Interviewer: The target is a putative methyltransferase from Actinomycetes.

Target sequence: MSYWTTNVARHPGILRAVPRGCSTALDVGCGDGLLVRKLALVVPEVSGIDKSAEMVTQARSRSGDTFVEGDFLSADLGTYDFICSAAAIHHLDFEAALTRMRDMLRPGGALVVVGLARDASATDWAATIAAAPIVRTVKTVRRAHGPAGMPTVQPRMSYREVRTAARRLLPGVRYRRHVLRRYSLTWQKPS

Starting minibinder: SDFMVYYLSYLINELEDSGKYTDEEIEEIVRKEGRKLGVSEEDIELVLKHWGDVDDVIDALEAR

Predicted starting complex, target first:
């Protein structure tokens, strides 16, 4: 399960961002519903959306939470106190997806996106090399508990493109570059 | 070198994601590791200012 290791690594950070008193949450690109099931321990109403019929079938077989099969950009969805996406946004038009997630948040709601980005510049490459000691440690620990993953779909956007677009669309967003070619966006919508 | 400065930025993110440390404890760890690695106090402060945004650190280093 190549996606298991990378997605699970960032789940604690996503769960910590759930706002106090959160009543509704959406996981965009929910796959087989693992993160939805984790969210359901702390949020009364959790939904997941995924374009894959196979993934949605598996998700529905594993919990009674709401799962929607469809394209996030066009699906008929509600509004939410919390929206998250893990390793899924690189399958979508980034600005369109981020804009829709922003607009679907209730005031004071929170958004967390964990995505993949491309090394595009010499300094991206230098930063990747600088992360090597941490990556080596992470892979060793994670292989003891499961296989390391490789992405099957390559991200189109560089780190700089993600950071620039996210800061424009989500004023005050917290952007972080993580090991394993990950970034995170954490944002609270103004009240 | 610049590699050690970038490394400290990644270290902030990993310590934060562990959920085991307060921001004050992370700051203390990063200062200790930076000094051990021979990173200047100026660069340590830069890392802490941008708090895990290695891209802001890259931009700041390129600007001076």

Designer: All structures and binding effects here are computed estimates, untested by experiment.

Interviewer: What does changing the binder's leucine 11 to tyrosine do to binding?

Designer: It leaves predicted binding about the same. Leu11, in helix 1, only grazes the target's Ile134, and the larger tyrosine does no more. The starting design remains the running best.

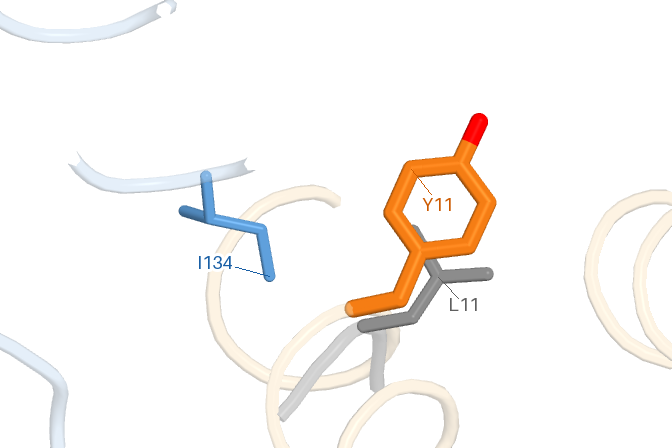
Leucine 11 to tyrosine near target Ile134, with the old side chain gray, the new one orange and the target blue. Each close-up shows one of several predicted models, with close polar atoms joined by dashes; the text goes by what most predictions agree on, which may be fewer bonds.

Interviewer: Is aspartate 17 to glutamate favorable or unfavorable?

Designer: Favorable, by prediction. In helix 1, Asp17 forms a salt bridge with target Arg10 and hydrogen bonds with target Arg16 and His178. Glu17 gives up the His178 bond but adds a salt bridge to Arg16 and a hydrogen bond to the backbone of target Gly13. Its extra methylene may bring the charge within easier reach of the arginines. This mutant becomes the running best.

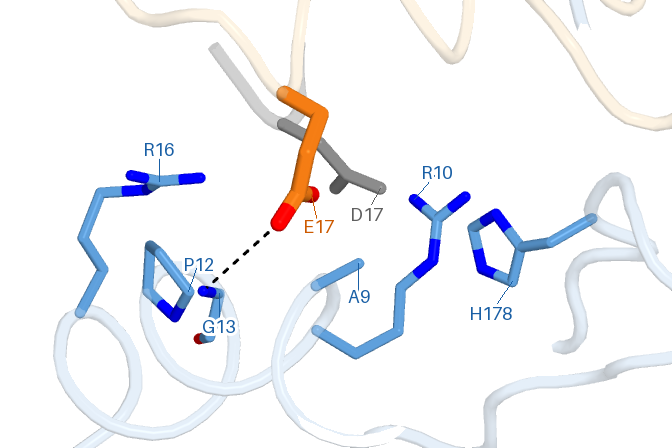
Aspartate 17 to glutamate, with target Arg10, Gly13, Arg16 and His178.

Interviewer: So if I introduce histidine 50 to leucine and isoleucine 58 to valine, does binding go down?

Designer: Yes, it is predicted to drop sharply. His50, in helix 3, brushes target Arg176, while Ile58, in helix 4, rests against target Thr123. The mutant cannot be placed reliably on the target, so there are no new contacts to show which mutation does the damage. Neither is kept.

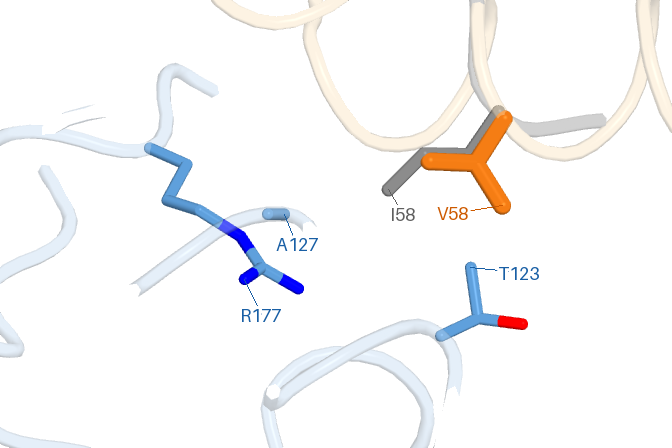
Isoleucine 58 to valine, with target Thr123, Ala127 and Arg177.

Interviewer: Assuming a mutant with valine 30 to isoleucine and glycine 34 to alanine were built, would it beat the running best?

Designer: Most likely, yes, according to the prediction. Both positions lie in helix 2 and make no consistent target contact before or after, so the interface does not explain the gain. Alanine favors a helix more than glycine does, and isoleucine could fill more space within the binder, so a steadier fold is one possibility. Both carry forward.

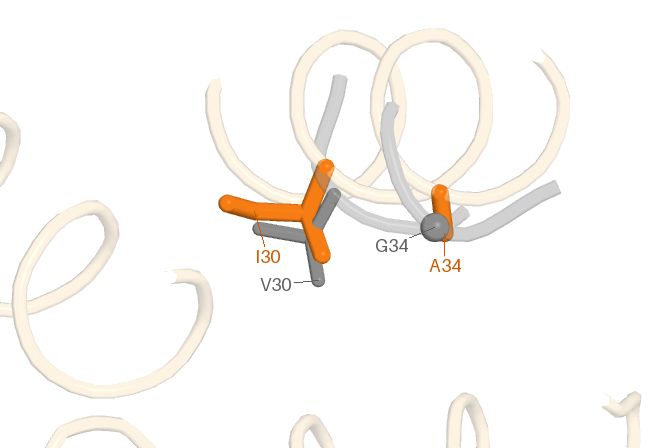
Valine 30 to isoleucine and glycine 34 to alanine, with no target residue near enough to draw.

Interviewer: Explain what aspartate 55 to arginine does.

Designer: It severely impairs predicted binding. Asp55, in helix 4, lies against target Arg163, hydrogen bonds to Tyr175 and forms a salt bridge with Arg177. The mutant has no dependable modeled position, plausibly because it pushes a long, positive side chain among the target's arginines. Asp55 stays.

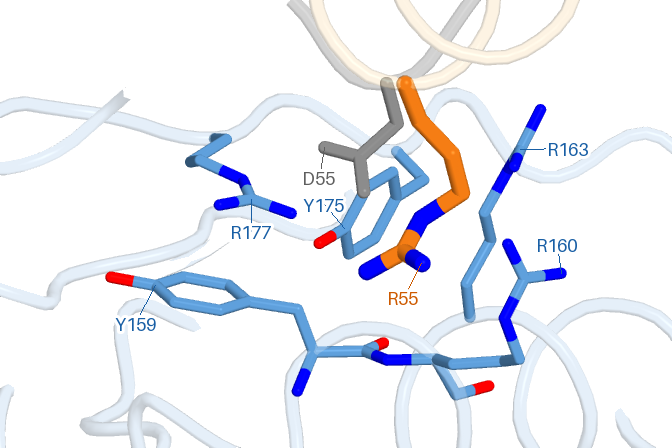
Aspartate 55 to arginine, overlaid on the earlier design's pose, with target Arg160, Arg163, Tyr175 and Arg177.

Interviewer: Is glutamate 17 to glutamine, together with tryptophan 51 to glutamine, favorable or unfavorable?

Designer: Strongly unfavorable in the model. Neutral Gln17 touches target Arg10 and hydrogen bonds to His178, but the salt bridge to target Arg16 is gone. In the binder's loop, Trp51 has a backbone hydrogen bond with target Arg176, which Gln51 hardly reaches. The binder also shifts, and its Tyr6 leaves target Ala126 and Ala127. Either mutation could be responsible, and both are dropped.

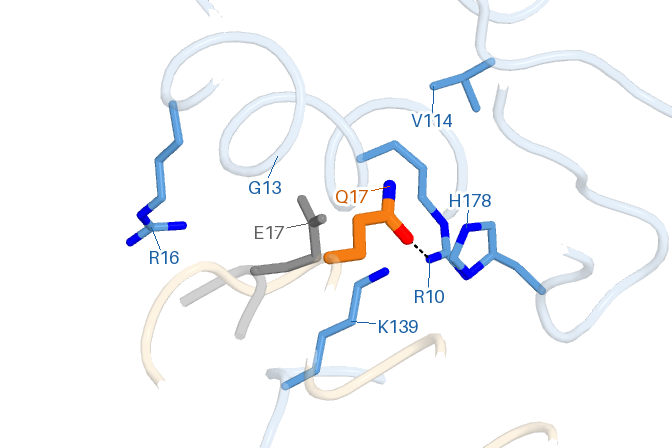
Glutamate 17 to glutamine, with target Arg10, Arg16 and His178.

Interviewer: If I introduce phenylalanine 3 to valine and glutamate 17 to aspartate, does binding go down?

Designer: No, it is expected to hold steady. Phe3, in helix 1, covers target Ala126, Ile129 and Ala130. Valine reaches only Ala130, which the binder's Tyr7 now touches too. Asp17 pairs its charge with target Arg10 instead of Arg16. Given glutamate's earlier advantage, the mutations may offset each other, but the contacts do not settle that. The running best is unchanged.

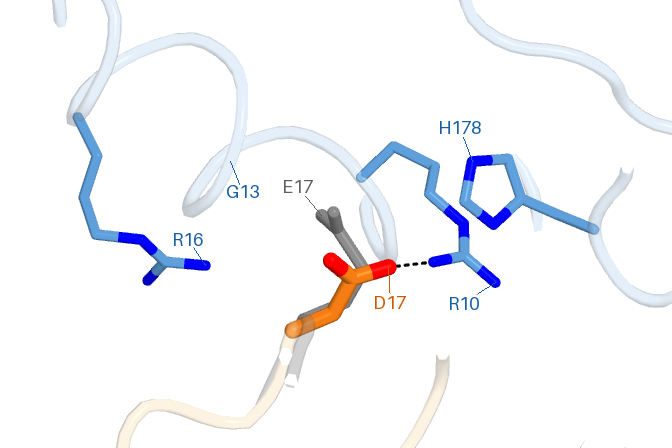
Glutamate 17 to aspartate, with target Arg10, Gly13, Arg16 and His178.

Interviewer: Would a mutant with valine 5 to leucine and glutamate 16 to arginine beat the running best?

Designer: Most likely, yes; predicted binding improves. Both sit in helix 1, where position 5 has no lasting target contact either way. The binder's Glu16 has salt bridges to target Arg174 and Arg176, and arginine trades them for a like charge near Arg176, which would ordinarily cost something. However, the binder's Asn13 gains a hydrogen bond to Arg176. That, or leucine's greater liking for helices, may compensate. Both mutations are kept, though neither can be credited alone.

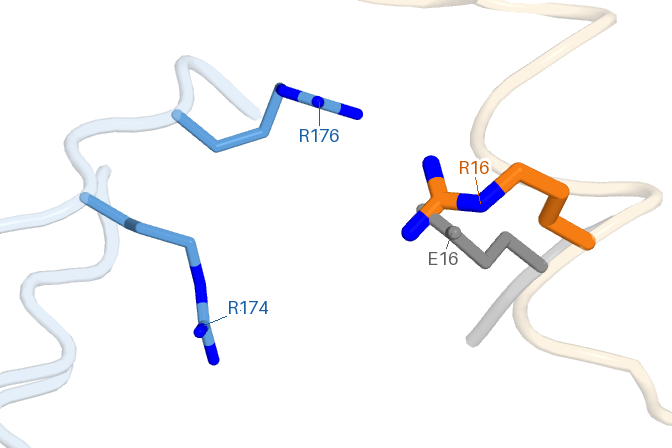
Glutamate 16 to arginine, with target Arg174 and Arg176.

Interviewer: What do the binder mutations arginine 16 to methionine and aspartate 59 to asparagine do together?

Designer: They greatly weaken modeled binding. Met16 only skims target Arg176, and the binder's Asn13 loses its hydrogen bond there. In helix 4, neutral Asn59 cannot keep Asp59's salt bridge to target Arg163. The binder's Asp56 picks up a bridge to that arginine, apparently without making up the loss. Neither mutation carries forward.

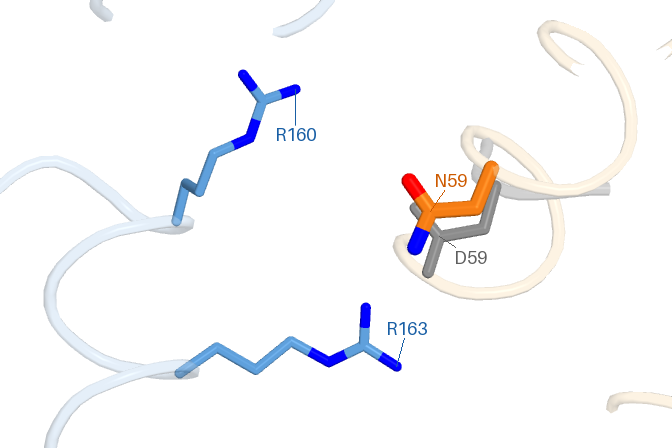
Aspartate 59 to asparagine, with target Arg160 and Arg163.

Interviewer: State whether aspartate 53 to leucine is favorable or unfavorable.

Designer: Favorable, as computed. This loop residue lies against target Arg176 in both forms, and leucine may better suit the hydrocarbon stretch of that side chain. The binder's Arg16 also settles against Arg176, while its Glu17 exchanges a salt bridge with target Arg16 for a backbone hydrogen bond and touches target His178, so the gain may not be purely local. Leu53 joins the running best.

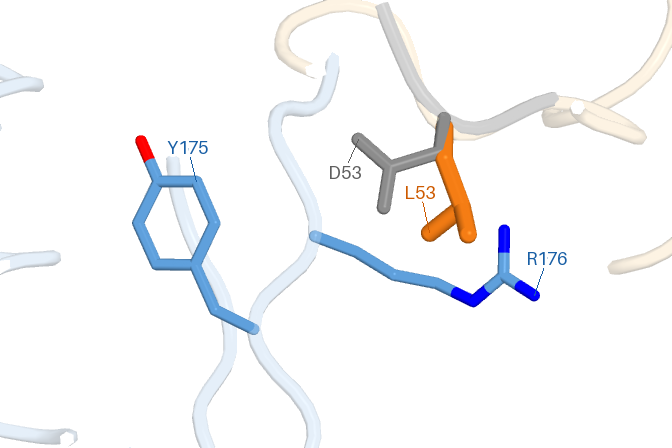
Aspartate 53 to leucine, with target Tyr175 and Arg176.

Interviewer: So if I introduce isoleucine 58 to leucine, does binding go down?

Designer: Yes, predicted binding drops. Leucine keeps isoleucine's contact with target Thr123 and even reaches Ala127, so the contacts do not explain the decline. Isoleucine's branching close to the backbone may simply fit this space better. Ile58 stays.

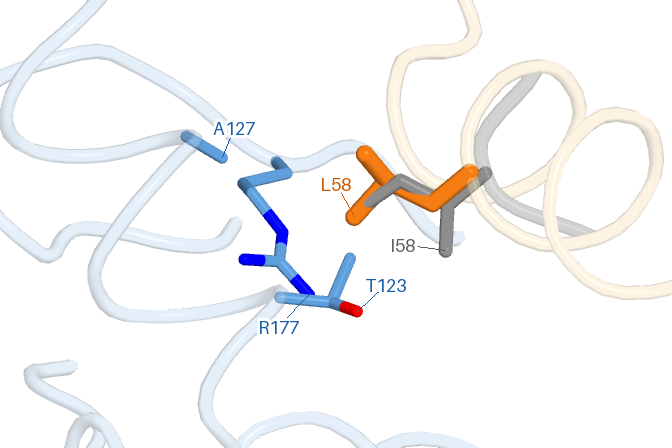
Isoleucine 58 to leucine, with target Thr123, Ala127 and Arg177.

Interviewer: Assuming leucine 53 to valine and aspartate 55 to serine were built in, would that beat the running best?

Designer: Probably not; it is predicted to fall far short. Val53 still leans on target Arg176. Ser55 touches target Arg163 and Tyr175 but lacks aspartate's salt bridge to Arg177, and helix 1 loses contacts with target Arg176 and Val179. A need for negative charge at 55 would fit both this and the arginine mutant, although valine may contribute. Both are discarded.

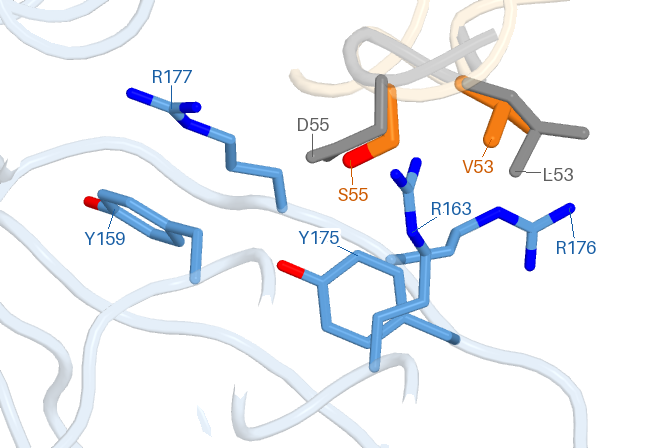
Aspartate 55 to serine and leucine 53 to valine, with target Arg163, Tyr175, Arg176 and Arg177.

Interviewer: Explain what glycine 52 to alanine does.

Designer: It badly impairs computed binding. Gly52, in the loop, makes a backbone hydrogen bond with target Arg176. Alanine scarcely meets that residue, and the bond from the binder's Asn13 to Arg176 disappears too. Glycine allows backbone angles that other residues resist, so even an added methyl group may distort the loop. Gly52 is retained.

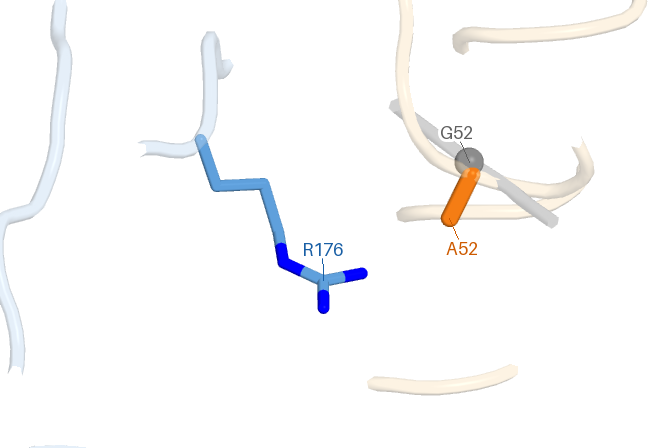
Glycine 52 to alanine, with target Arg176.

Interviewer: Is tyrosine 7 to isoleucine with tyrosine 10 to glutamine favorable or unfavorable?

Designer: Very unfavorable, by prediction. From helix 1, Tyr7 covers target Ala130, Pro133 and Ile134, while Tyr10 spans from the target's helical Ala127 and Ala131 to its strand at Arg177, His178 and Val179. No trustworthy arrangement emerges for the mutant complex. Broad rings probably cover this surface better than the replacements can, though their separate roles are unresolved. Both tyrosines stay.

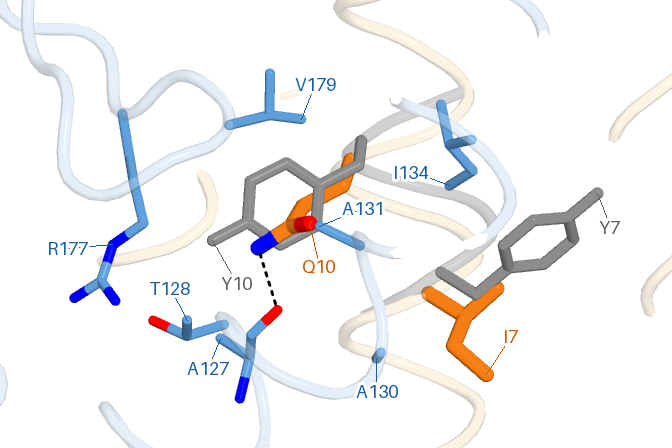
Tyrosine 10 to glutamine and tyrosine 7 to isoleucine, with target Ala127, Ala130, Ala131, Ile134, Arg177 and Val179.

Interviewer: If I introduce aspartate 56 to isoleucine, does binding go down?

Designer: Yes, it is expected to drop steeply. Asp56, in helix 4, makes only glancing contact with target Arg163 and Arg167, yet with isoleucine the binder's placement becomes uncertain. Such light contacts do not explain so large a loss. Longer-range attraction to those arginines may matter, as may an acid's stabilizing effect near the start of a helix. Asp56 is kept.

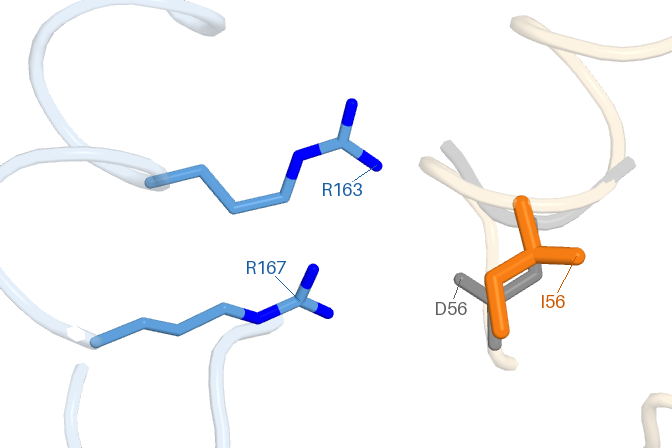
Aspartate 56 to isoleucine, overlaid on the earlier design's pose, with target Arg163 and Arg167.

Interviewer: Which design is best overall?

Designer: The one combining valine 5 to leucine, glutamate 16 to arginine, aspartate 17 to glutamate, valine 30 to isoleucine, glycine 34 to alanine and aspartate 53 to leucine. It is predicted to bind far better than the start, and its interface is modeled with confidence.

Its sequence: SDFMLYYLSYLINELRESGKYTDEEIEEIIRKEARKLGVSEEDIELVLKHWGLVDDVIDALEAR

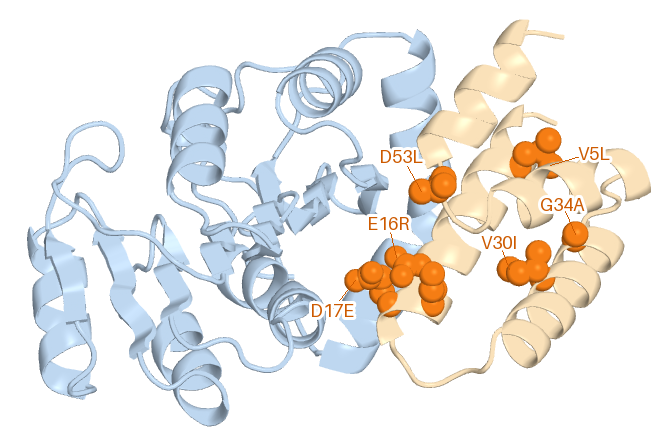
The whole final complex, with the target pale blue, the binder pale orange and side chains that differ from the start as orange spheres.

Interviewer: What does this target want from a binder?

Designer: The predictions favor aromatic rings on helix 1, notably the Tyr7 and Tyr10 pair, over the target's alanine-rich helix and neighboring strand. They also favor acids facing its arginines: Glu17 near target Arg10 and Arg16, Asp55 at Arg177, and Asp56 and Asp59 near Arg163. Target Arg176 seems to need no acidic partner. There the models prefer nonpolar Leu53, with hydrogen bonds involving the binder's Asn13 and its loop at Trp51 and Gly52. Isoleucine is preferred to leucine at binder position 58, and Ile30 with Ala34 helps away from the interface.

The predictions argue against neutralizing or reversing those acids, replacing the tyrosine pair, or giving position 52 a side chain even as small as alanine's.